# Nanobody mutations against a DUF2218 domain-containing protein

The target was a DUF2218 domain-containing protein from Alphaproteobacteria.

Target sequence: MLKFSADVQTTSASKYLQQLCKHFAHKVTVDYTPEEARVQFPPGRCLMLADTETLRFHCQADNEKAMPVIKDIIERHLVKFAWREELTFQWVNEIPAEAEEILLSPAFMTAPESNDQKEGAGEQAH

Starting nanobody, numbered sequentially along the chain: QVQLVESGGGLVQAEGSLRLSCLVSGDVPRLNLMGWYRQAPGKQREFVARIFGDTMIAYADSVRGRFTISKDNSKKTLYLQMGSLQPEDTAVYYCRLVSPDEYWGQGTQVTVSS

All structures and binding outcomes here were predicted by computation, not measured.

## CDR3 and its surroundings

The first candidate combined L33V, P100K and E102Q and was a far poorer predicted binder than the starting design, which served as the baseline. In CDR1, L33 had packed against target L49 and I102. In CDR3, P100 had rested on target I102 and S105, while E102 only grazed target K118. No reliable pose emerged, and no single mutation could be blamed.

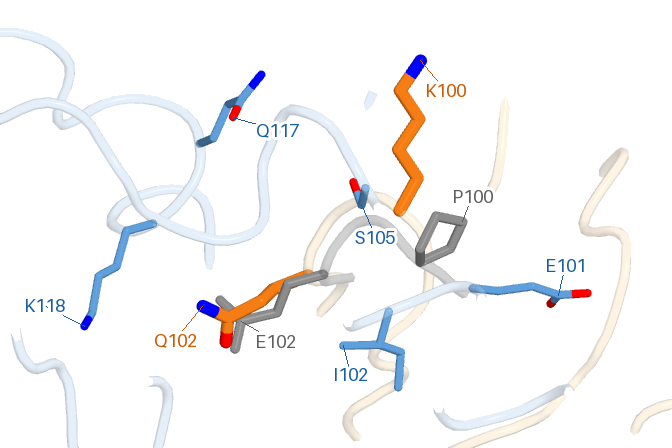
P100K and E102Q overlaid on the baseline pose near target I102, S105 and K118, with old side chains gray, new ones orange and target residues blue. These views use one predicted model apiece and draw its polar contacts as dashes; some don't hold up in repeat predictions, and the text doesn't count them.

G53R, V98F and P100V together also gave a far poorer predicted binder. G53 in CDR2 had brushed target E98, and both V98 and P100 had leaned on target I102. The added bulk may have crowded the interface, but the placement was too uncertain to tell.

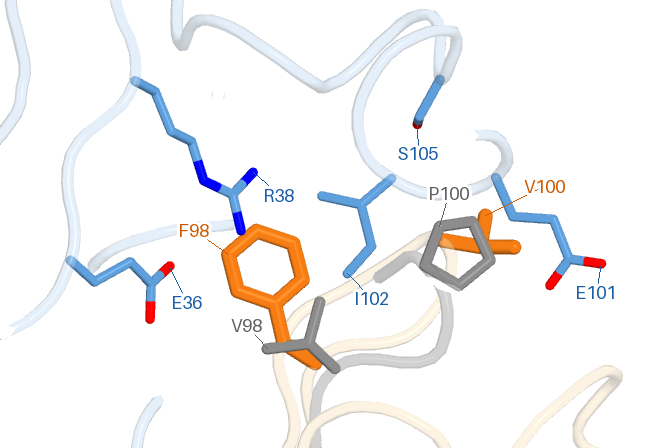
V98F and P100V overlaid on the baseline pose near target R38, I102 and S105.

R96T alone made a far poorer predicted binder, with no dependable pose. This CDR3 arginine had formed a salt bridge with target E36, despite the like charge of target R38 nearby. Short, neutral threonine could not supply that pairing, a likely cost.

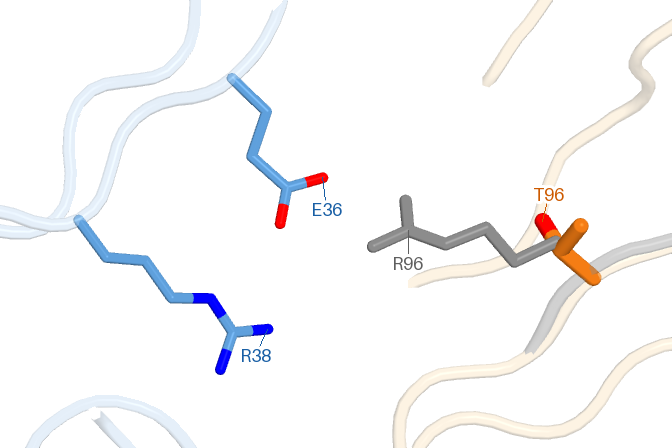
R96T overlaid on the baseline pose beside target E36 and R38.

With Y59N, P100W and E102I, the candidate was a far poorer predicted binder. Position 59 in CDR2 still skimmed target T52, and the new isoleucine remained peripheral. The tryptophan packed on target L104, S105 and P106, with a backbone hydrogen bond to S105, and binder S99 gained a hydrogen bond to target E101. However, the pose shifted, and CDR1 residues R30, N32 and L33 lost contacts with target E101, E98 and L49 respectively. Those losses may have outweighed the gains.

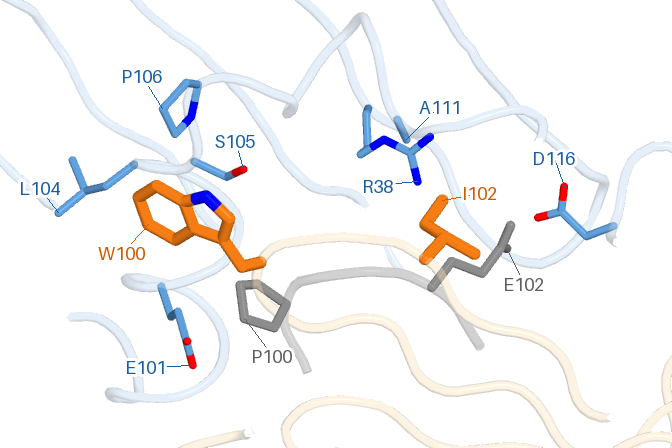
P100W and E102I near target R38, L104, S105 and P106.

Y103K in CDR3 produced a far poorer predicted binder. Neither side chain touched the target steadily, yet binder L33, Y37 and P100 lost contacts with target L49, E35 and I102 respectively. The tyrosine may have supported the loop's shape; direct contacts offered no explanation.

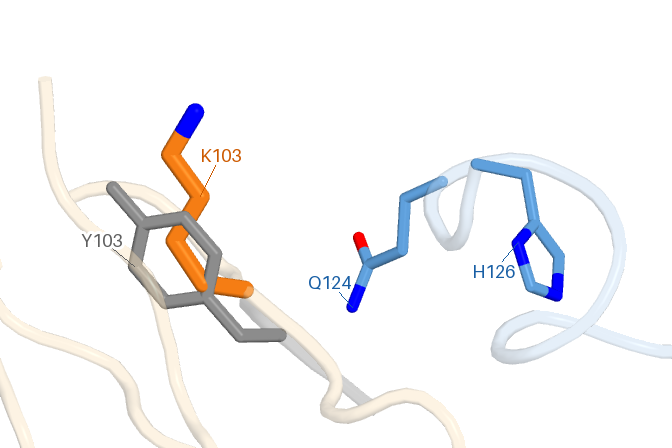
Y103K with target Q124 and H126.

## Packing around target L49 and I102

L33M was a better predicted binder and became the baseline. Like leucine, methionine packed on target L49 and I102, but its unbranched, flexible chain may have fitted them more comfortably. The pose shifted, adding packing between binder P100 and target E101, while framework Y37 lost its hydrogen bond to target E35.

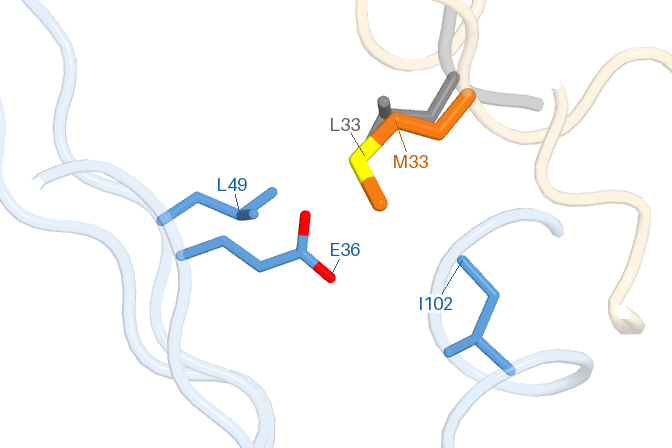
L33M among target E36, L49 and I102.

V98L made the new baseline a poorer predicted binder. Leucine kept valine's contact with target I102 and also reached target R38, but the pose moved and binder P100 left target E101. The longer side chain perhaps displaced the loop.

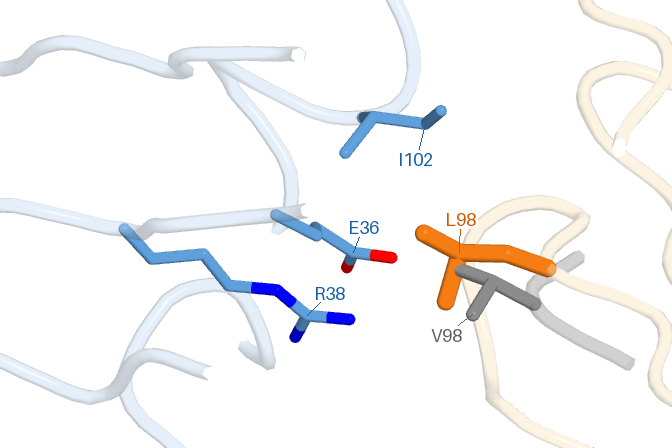
V98L beside target R38 and I102.

A better predicted binder came from M56F in CDR2, which was carried forward. Methionine had packed only on target R56, whereas phenylalanine also covered target L49, D51 and T54. The broad ring plausibly made fuller use of this strand surface. As the pose adjusted, binder M33 traded target L49 for E36.

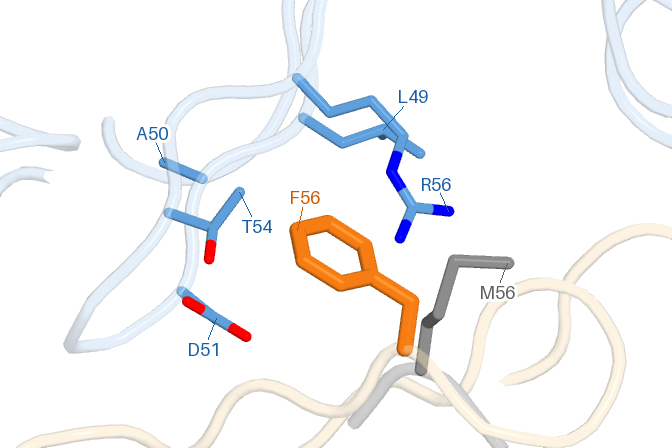
M56F against target L49, D51, T54 and R56.

P100R was neither a better nor a poorer predicted binder, so the baseline stood. Proline's packing on target E101, I102 and S105 gave way to a backbone hydrogen bond with S105. Binder M33 gained packing on target L49 and I102, and binder F52 on target P96, which may have balanced the loss.

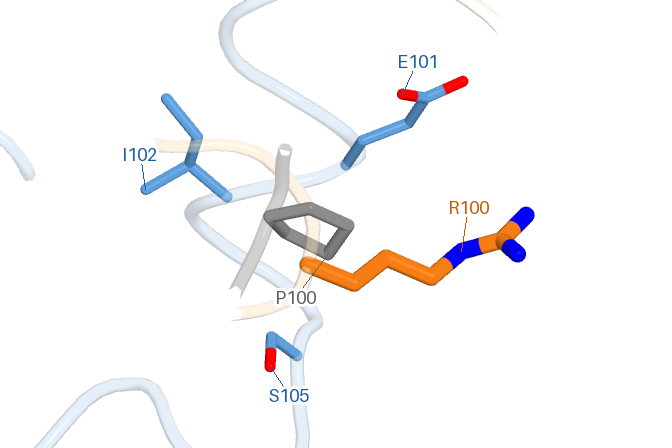
P100R near target E101, I102 and S105.

V98A yielded a far poorer predicted binder. Alanine only grazed target R38 and I102, giving up valine's packing on the latter. Binder P100 also lost target E101, although M33 regained target L49. With the leucine result, this suggested that valine was the best-fitting size while proline occupied position 100.

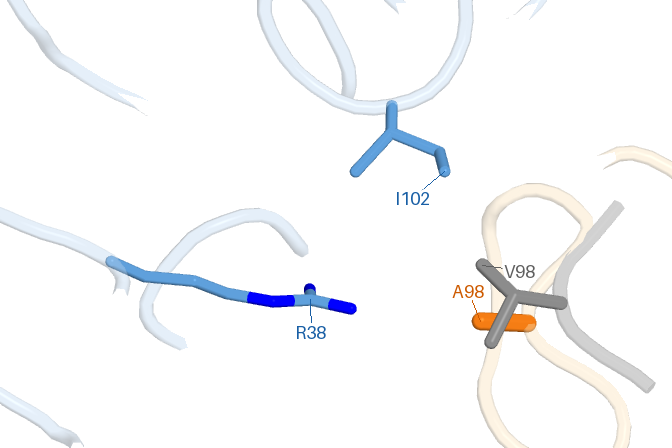
V98A near target R38 and I102.

## CDR2 and the charged contacts

F56N was a poorer predicted binder. Asparagine retained packing on target R56 but not L49, D51 or T54. Binder M33 also lost target E36, and binder F52 lost target H58. The amide apparently offered nothing to replace the ring's coverage.

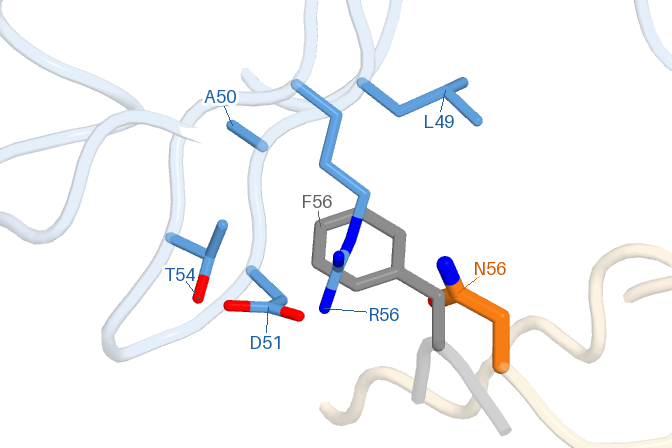
F56N beside target L49, D51, T54 and R56.

The CDR2 mutation F52Y gave a far poorer predicted binder. Phenylalanine had sat among target L49, H58, E98 and A99. Tyrosine added a hydrogen bond to H58 and reached L47, but left E98, while binder F56 came away from target L49, D51 and T54. Accommodating the hydroxyl may have disturbed the neighboring packing.

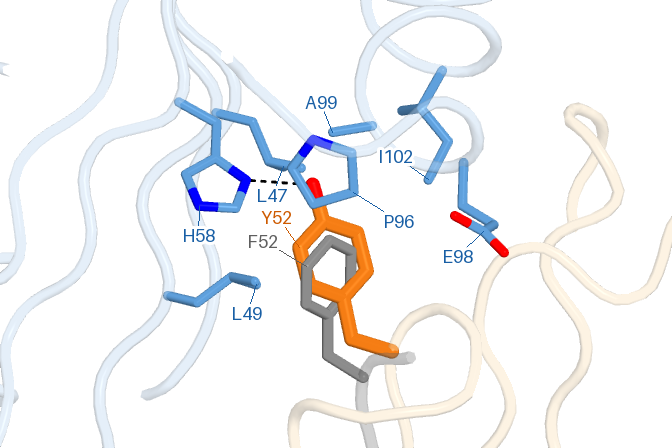
F52Y among target L47, L49, H58, E98 and A99.

Combining G53D, F56D and R96E led to a far poorer predicted binder. It adopted a different pose, in which the new acids at 53, 56 and 96 formed salt bridges with target K80, K27 and K22 respectively, and binder D56 hydrogen bonded to target H23. The original site, with target E36, D51 and E98, probably repelled the added negative charge.

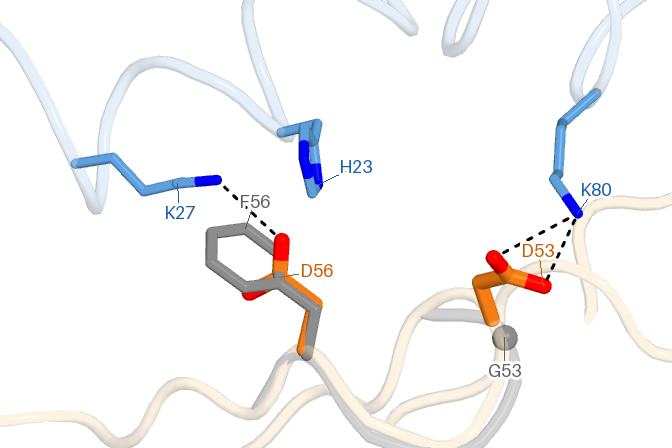
G53D and F56D near target H23, K27 and K80, with the old binder overlaid on the new pose.

R50Y in CDR2 was a far poorer predicted binder. Tyrosine preserved arginine's hydrogen bonds to the backbone of target E35 and A50, but packed on E35 instead of L49. Losing a positive charge between target E35 and D51 may have mattered too, although this baseline had no salt bridge there.

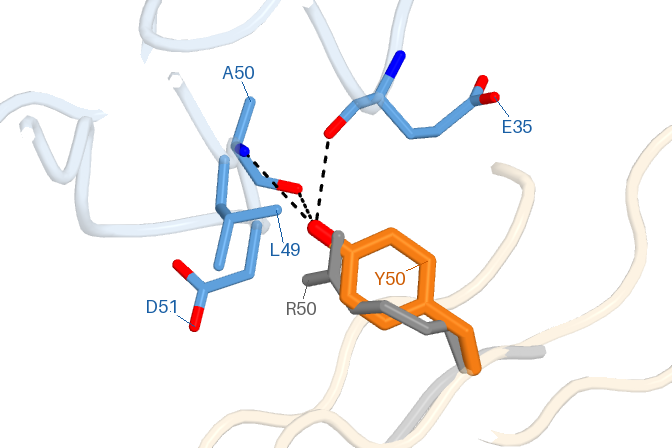
R50Y among target E35, L49, A50 and D51.

Together, F56S, V98A and P100R made a better predicted binder, and all were carried forward. Serine exchanged the ring's broad packing for hydrogen bonds to target D51 and R56, still packing on R56. Alanine again just brushed target R38 and I102, and binder R100 made its backbone hydrogen bond to target S105. Binder R50 recovered the starting design's salt bridge with target D51, and M33 gained packing on target L49 and I102, while binder A58 left D51.

Separately, V98A had been very costly and P100R neutral. Serine's hydrogen bonds may have helped, or the CDR3 mutations may have suited each other. F56S was never tested alone, so the gain belonged to the combination.

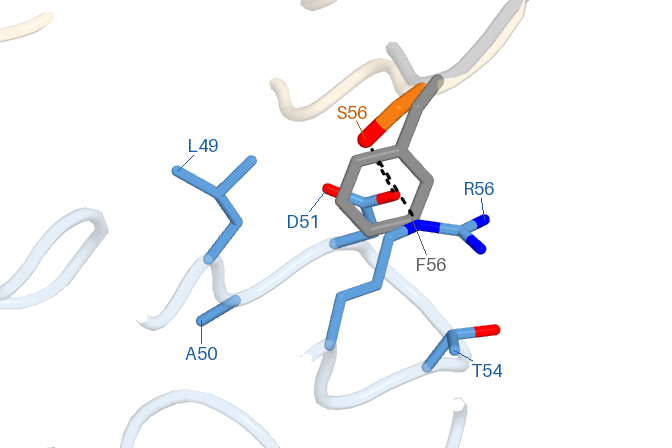
F56S beside target L49, D51, T54 and R56.

R96K turned this baseline into a far poorer predicted binder, with no trustworthy pose. Lysine conserved the charge, suggesting that the salt bridge to target E36 also depended on arginine's reach or its flat, hydrogen-bonding guanidinium group.

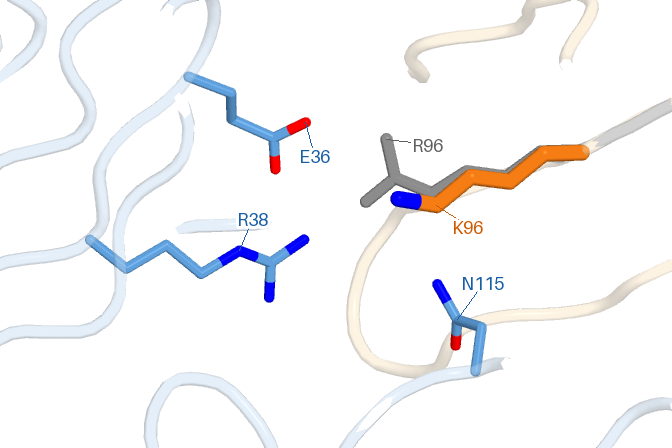
R96K overlaid on the baseline pose beside target E36 and R38.

R50P, S56R and D101L resulted in a far poorer predicted binder that could not be placed reliably. Proline removed the side chain that had engaged target E35, L49, A50 and D51, and arginine replaced serine beside the like-charged target R56. Either could have hurt. D101 in CDR3 had only skimmed target A107, but its role was not isolated.

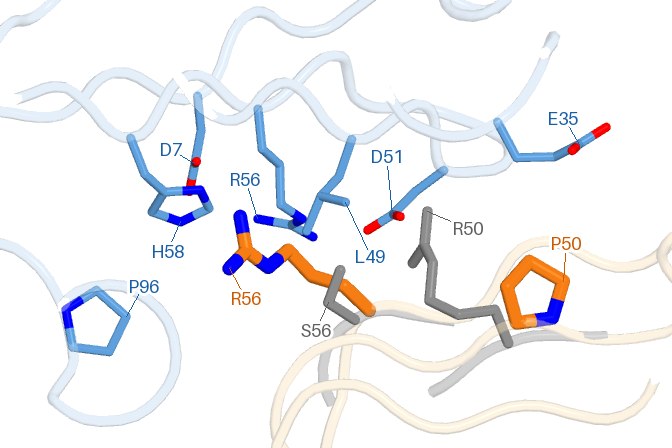
R50P and S56R overlaid on the baseline pose near target E35, L49, D51 and R56.

## The interface as a whole

The best design carried L33M, M56S, V98A and P100R relative to the start. It was a far better predicted binder, with a confidently modelled interface.

Final sequence: QVQLVESGGGLVQAEGSLRLSCLVSGDVPRLNMMGWYRQAPGKQREFVARIFGDTSIAYADSVRGRFTISKDNSKKTLYLQMGSLQPEDTAVYYCRLASRDEYWGQGTQVTVSS

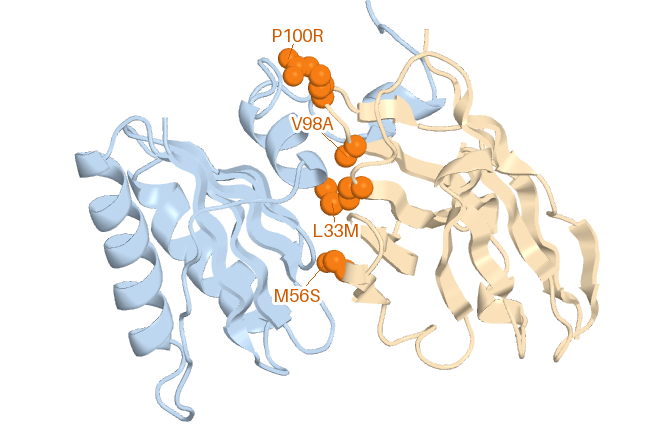
The final complex, with the target pale blue, the binder pale orange and side chains that differ from the start as orange spheres.

The predictions favored a nonpolar core on target L49 and I102, surrounded by positive and polar groups facing acidic residues. In that core, binder position 33 preferred methionine to leucine, and position 52 preferred phenylalanine to tyrosine. Around it, they favored arginine at 96 for target E36, where even lysine fell far short, and at 50 for target D51 and the nearby backbone. Binder R30 and N32 engaged the helix at target E98 and E101, and framework F47, R45 and W104 met target E35, D116 and E119, though none of these binder residues was varied.

Binder positions 56, 98 and 100 were best judged together. With V98 and P100, the predictions favored phenylalanine at 56 over methionine or asparagine, and valine at 98 over leucine or alanine. The best arrangement joined a small hydrogen-bonding serine at 56 with A98 and R100.

The predictions argued against replacing R50 or R96, adding several acids to the binding face, enlarging position 98, or treating Y103 as dispensable because it lacked steady target contact.